The target was a DUF1488 family protein from Paraburkholderia, with the sequence: MDSTFAADVSLSADGKLVLFFISAHNQSVQCSISREALEQHFWLPAGANDARTLKAFADGRQRITAAAERRMLKSSGAPIALNTAEFARQ

The starting antibody Fv had a heavy chain (HC) and a light chain (LC), each numbered sequentially: VH: QVQLVQSGAEVKKPGASVKVSCKASGYTFTDSLIHWVRQAPGQGLEWMGYILMSYGIKNYHQNFKDRVTMTRDTSISTAYMELSRLRSDDTAVYYCARVEADDVDHHAMDPWGQGTTVTVSS VL: DIVMSQSPSSLSASVGDRVTITCKSSQSLYHSFTKKNLLAWYQQKPGKSPKLLIYWADKLESGVPDRFSGSGSGTDFTLTISSLQPEDFATYYCQQGRRRPTFGQGTKLEIK

Predicted structure:
Amino acid sequence: MDSTFAADVSLSADGKLVLFFISAHNQSVQCSISREALEQHFWLPAGANDARTLKAFADGRQRITAAAERRMLKSSGAPIALNTAEFARQ
Amino acid sequence: QVQLVQSGAEVKKPGASVKVSCKASGYTFTDSLIHWVRQAPGQGLEWMGYILMSYGIKNYHQNFKDRVTMTRDTSISTAYMELSRLRSDDTAVYYCARVEADDVDHHAMDPWGQGTTVTVSS
Amino acid sequence: DIVMSQSPSSLSASVGDRVTITCKSSQSLYHSFTKKNLLAWYQQKPGKSPKLLIYWADKLESGVPDRFSGSGSGTDFTLTISSLQPEDFATYYCQQGRRRPTFGQGTKLEIK
Repeated sequence: MDSTFAADVSLSADGKLVLFFISAHNQSVQCSISREALEQHFWLPAGANDARTLKAFADGRQRITAAAERRMLKSSGAPIALNTAEFARQ
Repeated sequence: QVQLVQSGAEVKKPGASVKVSCKASGYTFTDSLIHWVRQAPGQGLEWMGYILMSYGIKNYHQNFKDRVTMTRDTSISTAYMELSRLRSDDTAVYYCARVEADDVDHHAMDPWGQGTTVTVSS
Repeated sequence: DIVMSQSPSSLSASVGDRVTITCKSSQSLYHSFTKKNLLAWYQQKPGKSPKLLIYWADKLESGVPDRFSGSGSGTDFTLTISSLQPEDFATYYCQQGRRRPTFGQGTKLEIK
């Protein structure tokens, strides 16, 4: 697990996103992963509560973090939004 | 049936830190968010943050972000909340409360710990 | 944060009375994924921790007497005690679970 993965993880107000930060090489970047991506690629049941949603996020931490870090290398600290397409064919 | 048992009352001076424990007993193999909520004398309930027991994923309320640390030890099913740089208005009863990760029927907090009174005085 | 406003702040009632407590949120508590209103009601007796009464705005927690009921949706919610019993004198809190939890300020129910 990356050193910053566990801190400051929450859900968006509408419940559609899990919000987190990644930090590497002196950058801290706001990231999100959609609930739809968690449902399609990370075993989240439809209708699951927030605790179950955070569990699915944590179970998938390696793939989610890797995807966010790849995007961070291509951006100058702009927020990163991970959708279902990010995890297709991977 | 799950119970949350908290550590005993604490008396602290301003500037000190306090660490409250919350041990789950009667445990089933189901992950949980443990929330920390405090109640100042004669006041209502104030949410401080949560921690996911399995992975230590956490989120702190803005008012506590620079002074609170939430941790857990999964080997003894115990969550901890540490509040530093205490001041007199941190005098309160501190509760832990559980939301089960695998139970989609229960997104409310149940059960609650018995509370830990922390008194901050000179 | 979602602001939760309860009314009244306190009330006095007699055993057998019907009691109604309201809770309003600054934003809708309807959660589109679960299709539930994420509103809970708690009872707290002096010196004790809160006890869950109702979740999803209207679902009674197991073991809670059926004289307790919840209703409402969106931003407006109500807790009703149909026939007040001596053990019901307590403070009642609503709590939203849609985002980072916030609580109403409480309603103190006292014996008349």

All structures and changes in binding were predicted by computer, and none was measured in the lab.

From what the model said, LC R99P in CDR-L3 likely enhanced binding over the starting design. The arginine had rested against target A13, whereas the proline lay against target L11 in the same loop. A compact, nonpolar ring may have suited that leucine better than a long, charged side chain. Although HC I57 lost contact with target A6, and HC N59 with target V9, this mutant became the working design.

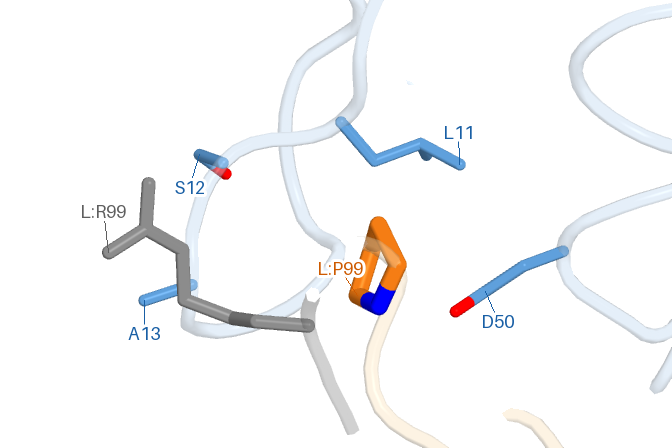
LC R99P is shown with the old side chain in gray, the new one in orange and target L11, S12, A13 and D50 in blue. In every panel, a dashed line is a polar contact in that particular model; the text follows the consensus of the predictions, so the two can differ.

When HC V99M was introduced in CDR-H3, the prediction was much looser binding. The valine had only grazed target N49 and A51, yet with methionine the antibody could not be placed reliably on the target. A short, branched side chain may have been needed to support the base of the loop. Valine was retained.

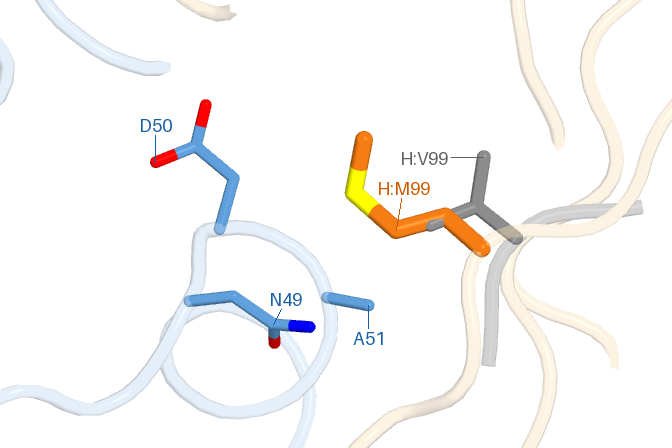
HC V99M is shown with target N49, D50 and A51.

Against the working design, HC Y50E in CDR-H2 lost heavily on predicted binding. The tyrosine had hydrogen-bonded to the backbone of target V9 and lain against target L54, and the mutant gave no dependable complex. A charged glutamate offers neither a hydroxyl donor nor an aromatic face, so it probably filled neither role. The mutation was dropped.

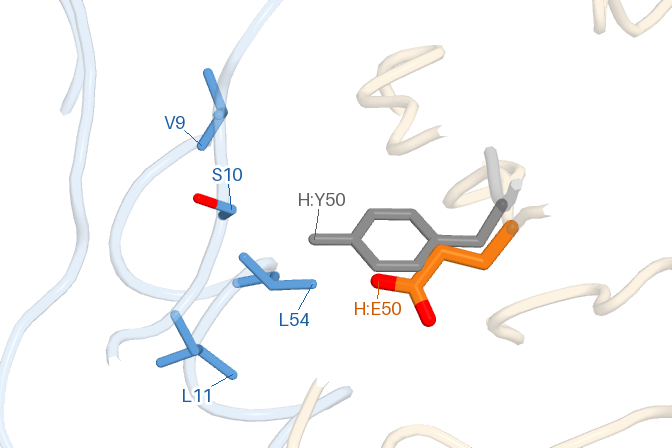
HC Y50E is shown with target V9, S10, L11 and L54.

The model indicated that LC F33D in CDR-L1 likely enhanced binding. The phenylalanine had leaned on target K16 and R35, while the aspartate only brushed K16. New contacts appeared in CDR-H3: HC A101 met target R52, and HC D102 and D105 formed backbone-to-backbone hydrogen bonds with target N49 and G47, respectively. A small, polar residue may have suited the charged patch and let the neighboring loop settle closer. The mutation was carried forward.

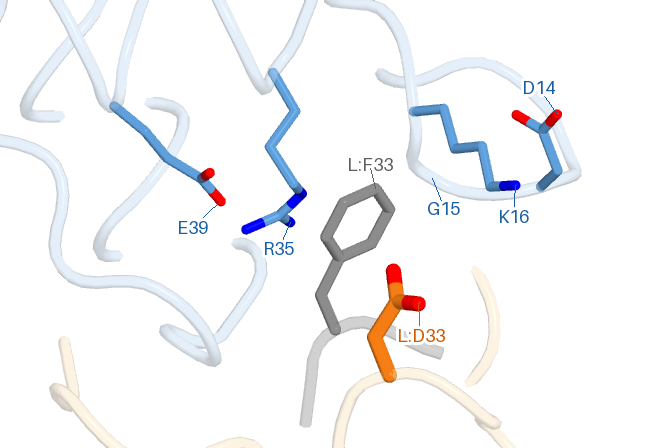
LC F33D is shown with target D14, G15, K16, R35 and E39.

With LC T34L introduced in CDR-L1, binding was predicted to be looser. Both side chains contacted target G47, but the mutant lost the backbone hydrogen bonds from HC D102 and D105 to target N49 and G47. The larger leucine may have unsettled CDR-H3, outweighing a new hydrogen bond from LC S32 to target K16 and renewed contact between HC I57 and target A6. The working design was unchanged.

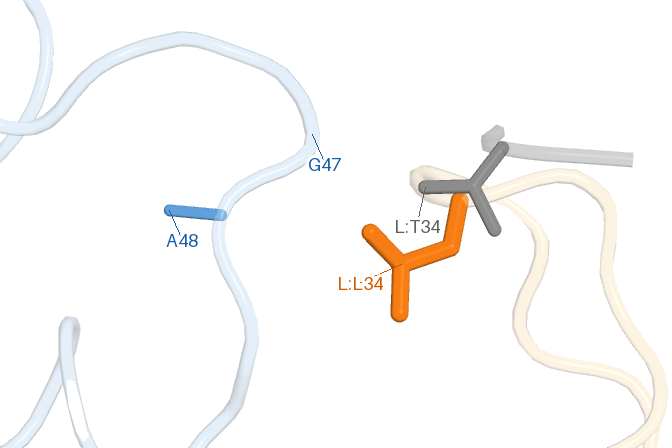
LC T34L is shown with target G47 and A48.

Compared with the working design, HC G56L in CDR-H2 lost by a wide margin on modelled binding. The glycine had lightly touched target A6, and the leucine made equally faint contact with target A7. Nearby, HC K58 lost its backbone pairing with target A6 and D8, and HC N59 lost contact with target S10. Glycine permits backbone angles that other residues resist, so it probably helped shape the loop for this pairing. It was kept.

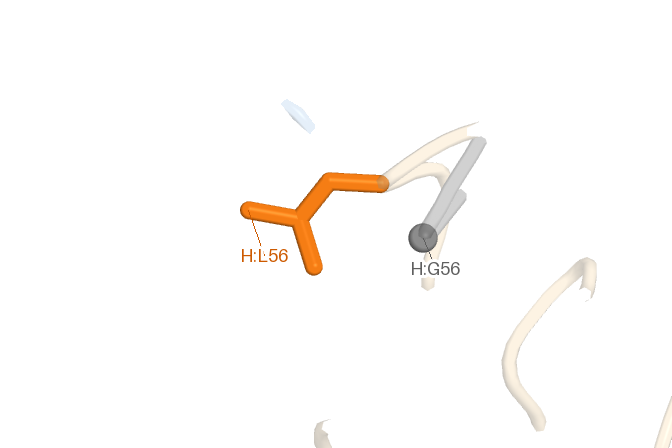
HC G56L is shown with no target residue near enough to be drawn.

According to the model, HC A101V and HC D105Y together likely enhanced binding. The valine kept the alanine's contacts with target A51 and R52 and also reached K55 on that helix. The tyrosine preserved the backbone hydrogen bond to target G47, lay along target A48 and N49, and hydrogen-bonded to target D50, an acidic residue that aspartate would tend to repel. This broader CDR-H3 surface apparently outweighed the contacts lost between HC D31 and target K55 and between HC L33 and target L54. Neither mutation could be credited alone, and both were carried forward.

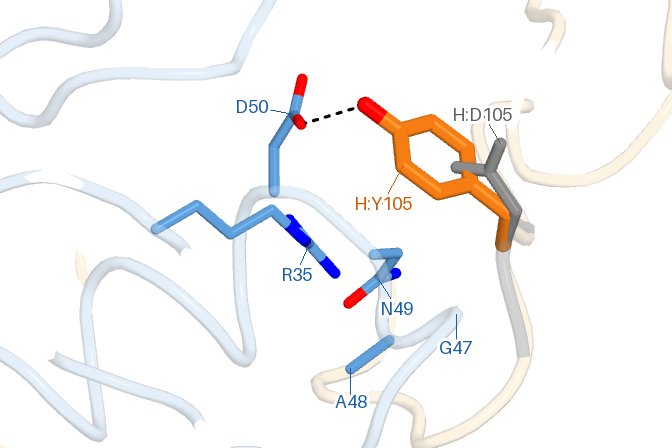
HC D105Y is shown with target R35, G47, A48, N49 and D50.

When HC Y55N and HC V99I were introduced, much looser binding was predicted. In CDR-H2, the tyrosine had covered target A58, D59 and R61 and hydrogen-bonded to D59, while the asparagine reached only A58. The isoleucine gained contact with target A51, but backbone pairing was lost between HC K58 and target A6 and between HC D102 and target N49. Removal of the ring was a plausible cause, although the isoleucine may have contributed. Neither mutation was kept.

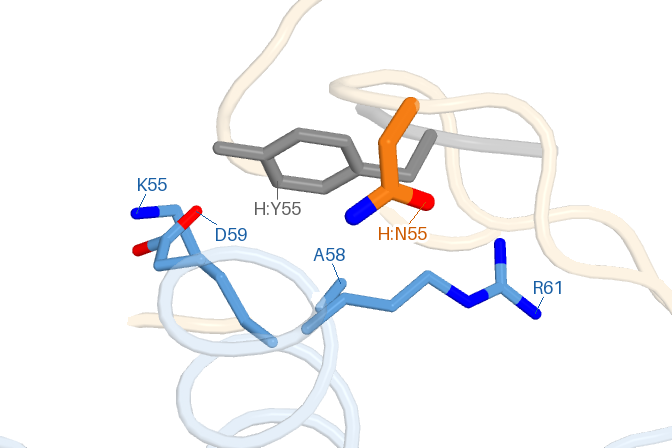
HC Y55N is shown with target K55, A58, D59 and R61.

Against the working design, which now carried HC V101 and Y105, LC T34L lost heavily on predicted binding. The threonine had only skimmed target G47, and the leucine sat more fully against it. The contacts did not explain the decline, and threonine was retained.

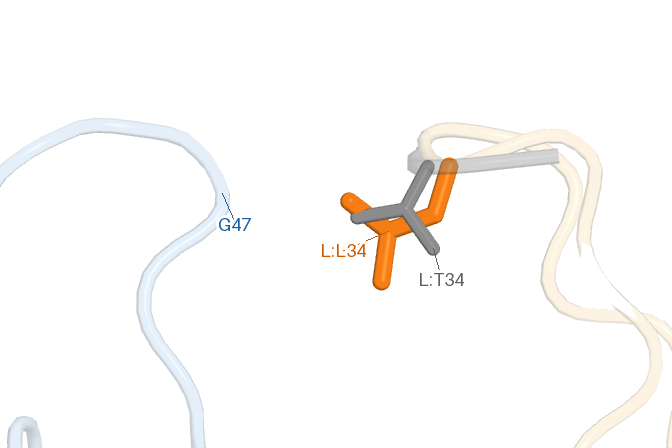
LC T34L is shown with target G47.

From what the model said, HC Y55L likely diminished binding greatly. No trustworthy complex emerged once the tyrosine spanning target A58, D59 and R61 was replaced. Leucine has neither a flat ring nor a hydroxyl for target D59, which suggested that hydrophobicity alone was insufficient here. The mutant was set aside.

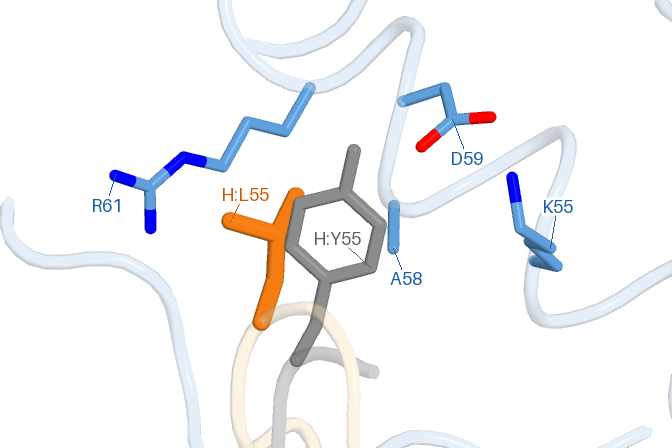
HC Y55L is shown with target K55, A58, D59 and R61.

Introducing HC Y55F with LC P99A gave much looser computed binding. The phenylalanine still covered target A58, D59 and R61 but could not hydrogen-bond to D59. The proline had by now contacted both target L11 and A13, and the alanine retained only A13. The missing hydroxyl, the missing proline ring or both could have been responsible, and neither mutation was adopted.

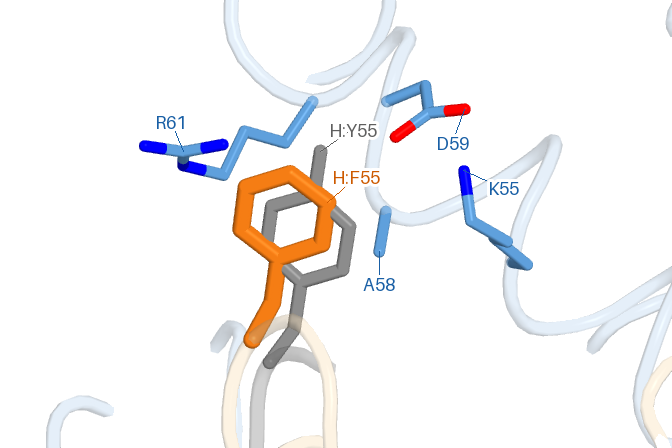
HC Y55F is shown with target K55, A58, D59 and R61.

Relative to the working design, the combination of HC Y50A, HC Y55D and HC N59R fell far behind on predicted binding. The original side chains had hydrogen-bonded to the target at the V9 backbone, D59 and D8, respectively, and the mutant's position on the target was uncertain. Removing both rings and placing an acid near target D59 probably hurt, though the separate effects could not be resolved. The working design stood.

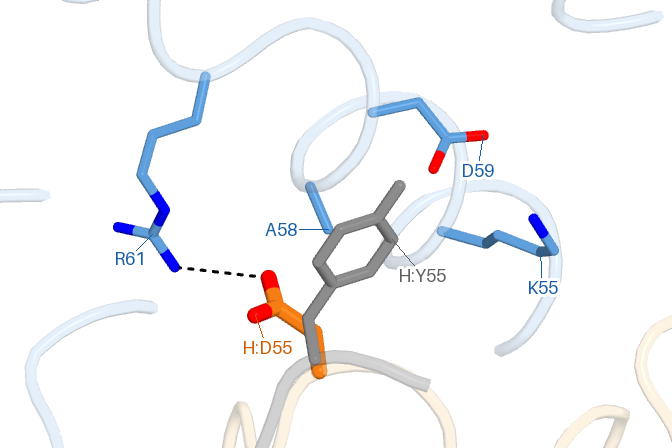
HC Y55D is shown with target K55, A58, D59 and R61.

The model indicated that HC V101A, LC H31N and LC T34L together likely enhanced binding. The alanine kept contact with target A51 but gave up R52 and K55. LC N31 lightly touched target G47, where the histidine had made no consistent contact, and LC L34 rested against the same glycine. HC L33 in CDR-H1 gained contact with target D50 and L54, while the backbone pairing of HC K58 shifted from target A6 and D8 to A7. Because LC T34L alone had fared much worse in this background, one or both accompanying mutations may have made room for it. All three were carried forward.

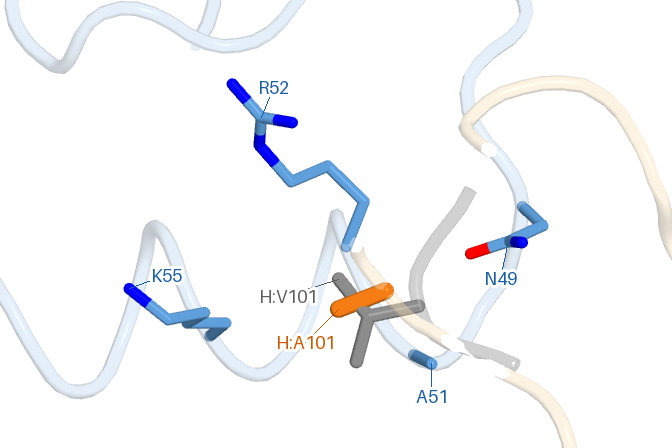
HC V101A is shown with target N49, A51, R52 and K55.

When HC A101G and HC D102R were introduced, the prediction was much looser binding. The alanine had sat against target A51 and the aspartate had grazed target R52, but the mutant yielded no reliable bound structure. Glycine may have made CDR-H3 too flexible, and arginine may have been repelled by target R52. Neither effect was isolated, and both mutations were dropped.

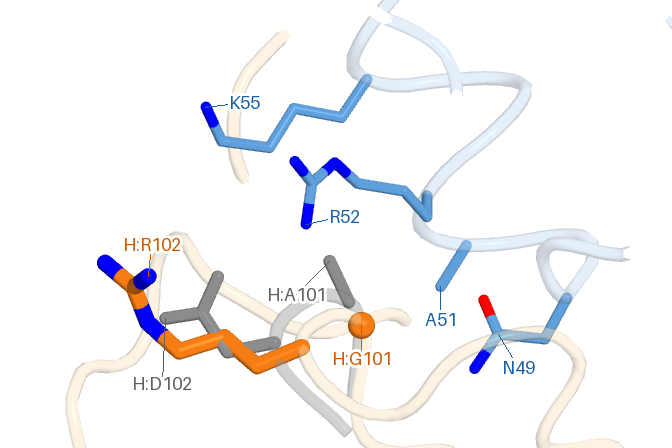
HC A101G and HC D102R are overlaid on the earlier design's pose with target N49, A51, R52 and K55.

Against the working design, LC D33L lost by a large margin on modelled binding. The aspartate had contacted target A46 and G47, despite lying near the similarly charged target E39. The leucine removed that charge but kept only the G47 contact. In CDR-H2, the hydrogen bonds from HC Y50 to target V9 and from HC K58 to target A7 disappeared, as did contact between HC Y55 and target R61. Aspartate had now outperformed both phenylalanine and leucine, suggesting a preference for a small, polar residue, and it was retained.

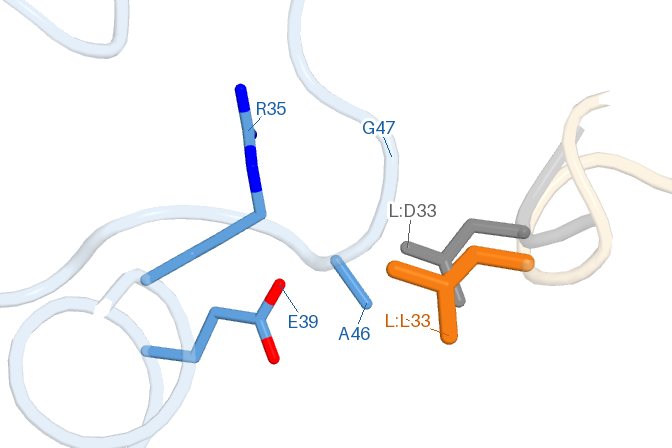
LC D33L is shown with target R35, E39, A46 and G47.

According to the model, HC V99Y likely diminished binding sharply. The valine had rested on target A51, whereas the tyrosine met target N49 and D50, and HC H107 gained contacts with target G47 and N49. However, HC L33 parted from target L54, and HC Y50 and K58 lost their hydrogen bonds to target V9 and A7, respectively. As with methionine, extra bulk at the base of CDR-H3 may have disturbed the wider interface. The mutation was not kept.

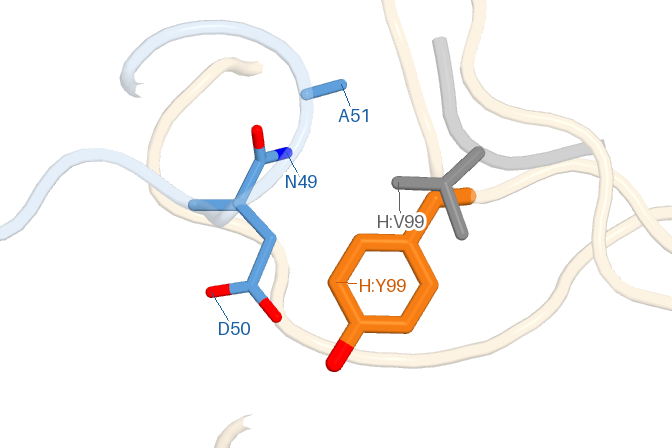
HC V99Y is shown with target N49, D50 and A51.

The best design overall carried HC D105Y with LC H31N, F33D, T34L and R99P. It was predicted to bind far better than the starting design, and its interface was modelled with confidence.

Its sequence was: VH: QVQLVQSGAEVKKPGASVKVSCKASGYTFTDSLIHWVRQAPGQGLEWMGYILMSYGIKNYHQNFKDRVTMTRDTSISTAYMELSRLRSDDTAVYYCARVEADDVYHHAMDPWGQGTTVTVSS VL: DIVMSQSPSSLSASVGDRVTITCKSSQSLYNSDLKKNLLAWYQQKPGKSPKLLIYWADKLESGVPDRFSGSGSGTDFTLTISSLQPEDFATYYCQQGRPRPTFGQGTKLEIK

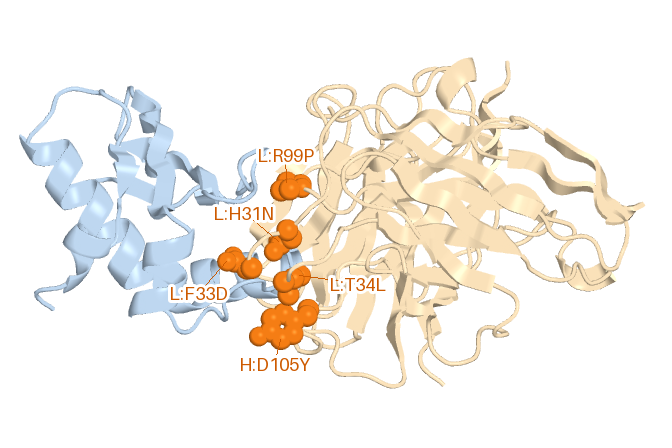
The final complex is shown with the target in pale blue, the antibody in pale orange and the side chains that differ from the start as orange spheres.

Taken together, the predictions favored a binder that held the target's F5 to S10 stretch and L54 to R61 surface with CDR-H2. Tyrosine was preferred at HC 50 and HC 55, where it combined a broad ring with a hydrogen bond to the target's V9 backbone and to D59, respectively. HC L33, L52 and I57 supplied nonpolar contacts around target L54, although they were not varied. Glycine at HC 56 appeared to support the backbone pairing of HC K58 with the target.

Along target P45 to R52, the predictions favored CDR-H3 backbone hydrogen bonds to target N49, a compact valine at HC 99, and alanine or valine at HC 101, depending on the other mutations. Tyrosine at HC 105 covered this target loop, but was never tested alone. The light chain did best with proline at LC 99 against target L11 and aspartate at LC 33, while leucine at LC 34 was favored only alongside LC N31 and HC A101. The changes to avoid were replacing either CDR-H2 tyrosine, adding bulk at HC 56 or HC 99, placing a large hydrophobic residue at LC 33, and combining glycine at HC 101 with arginine at HC 102.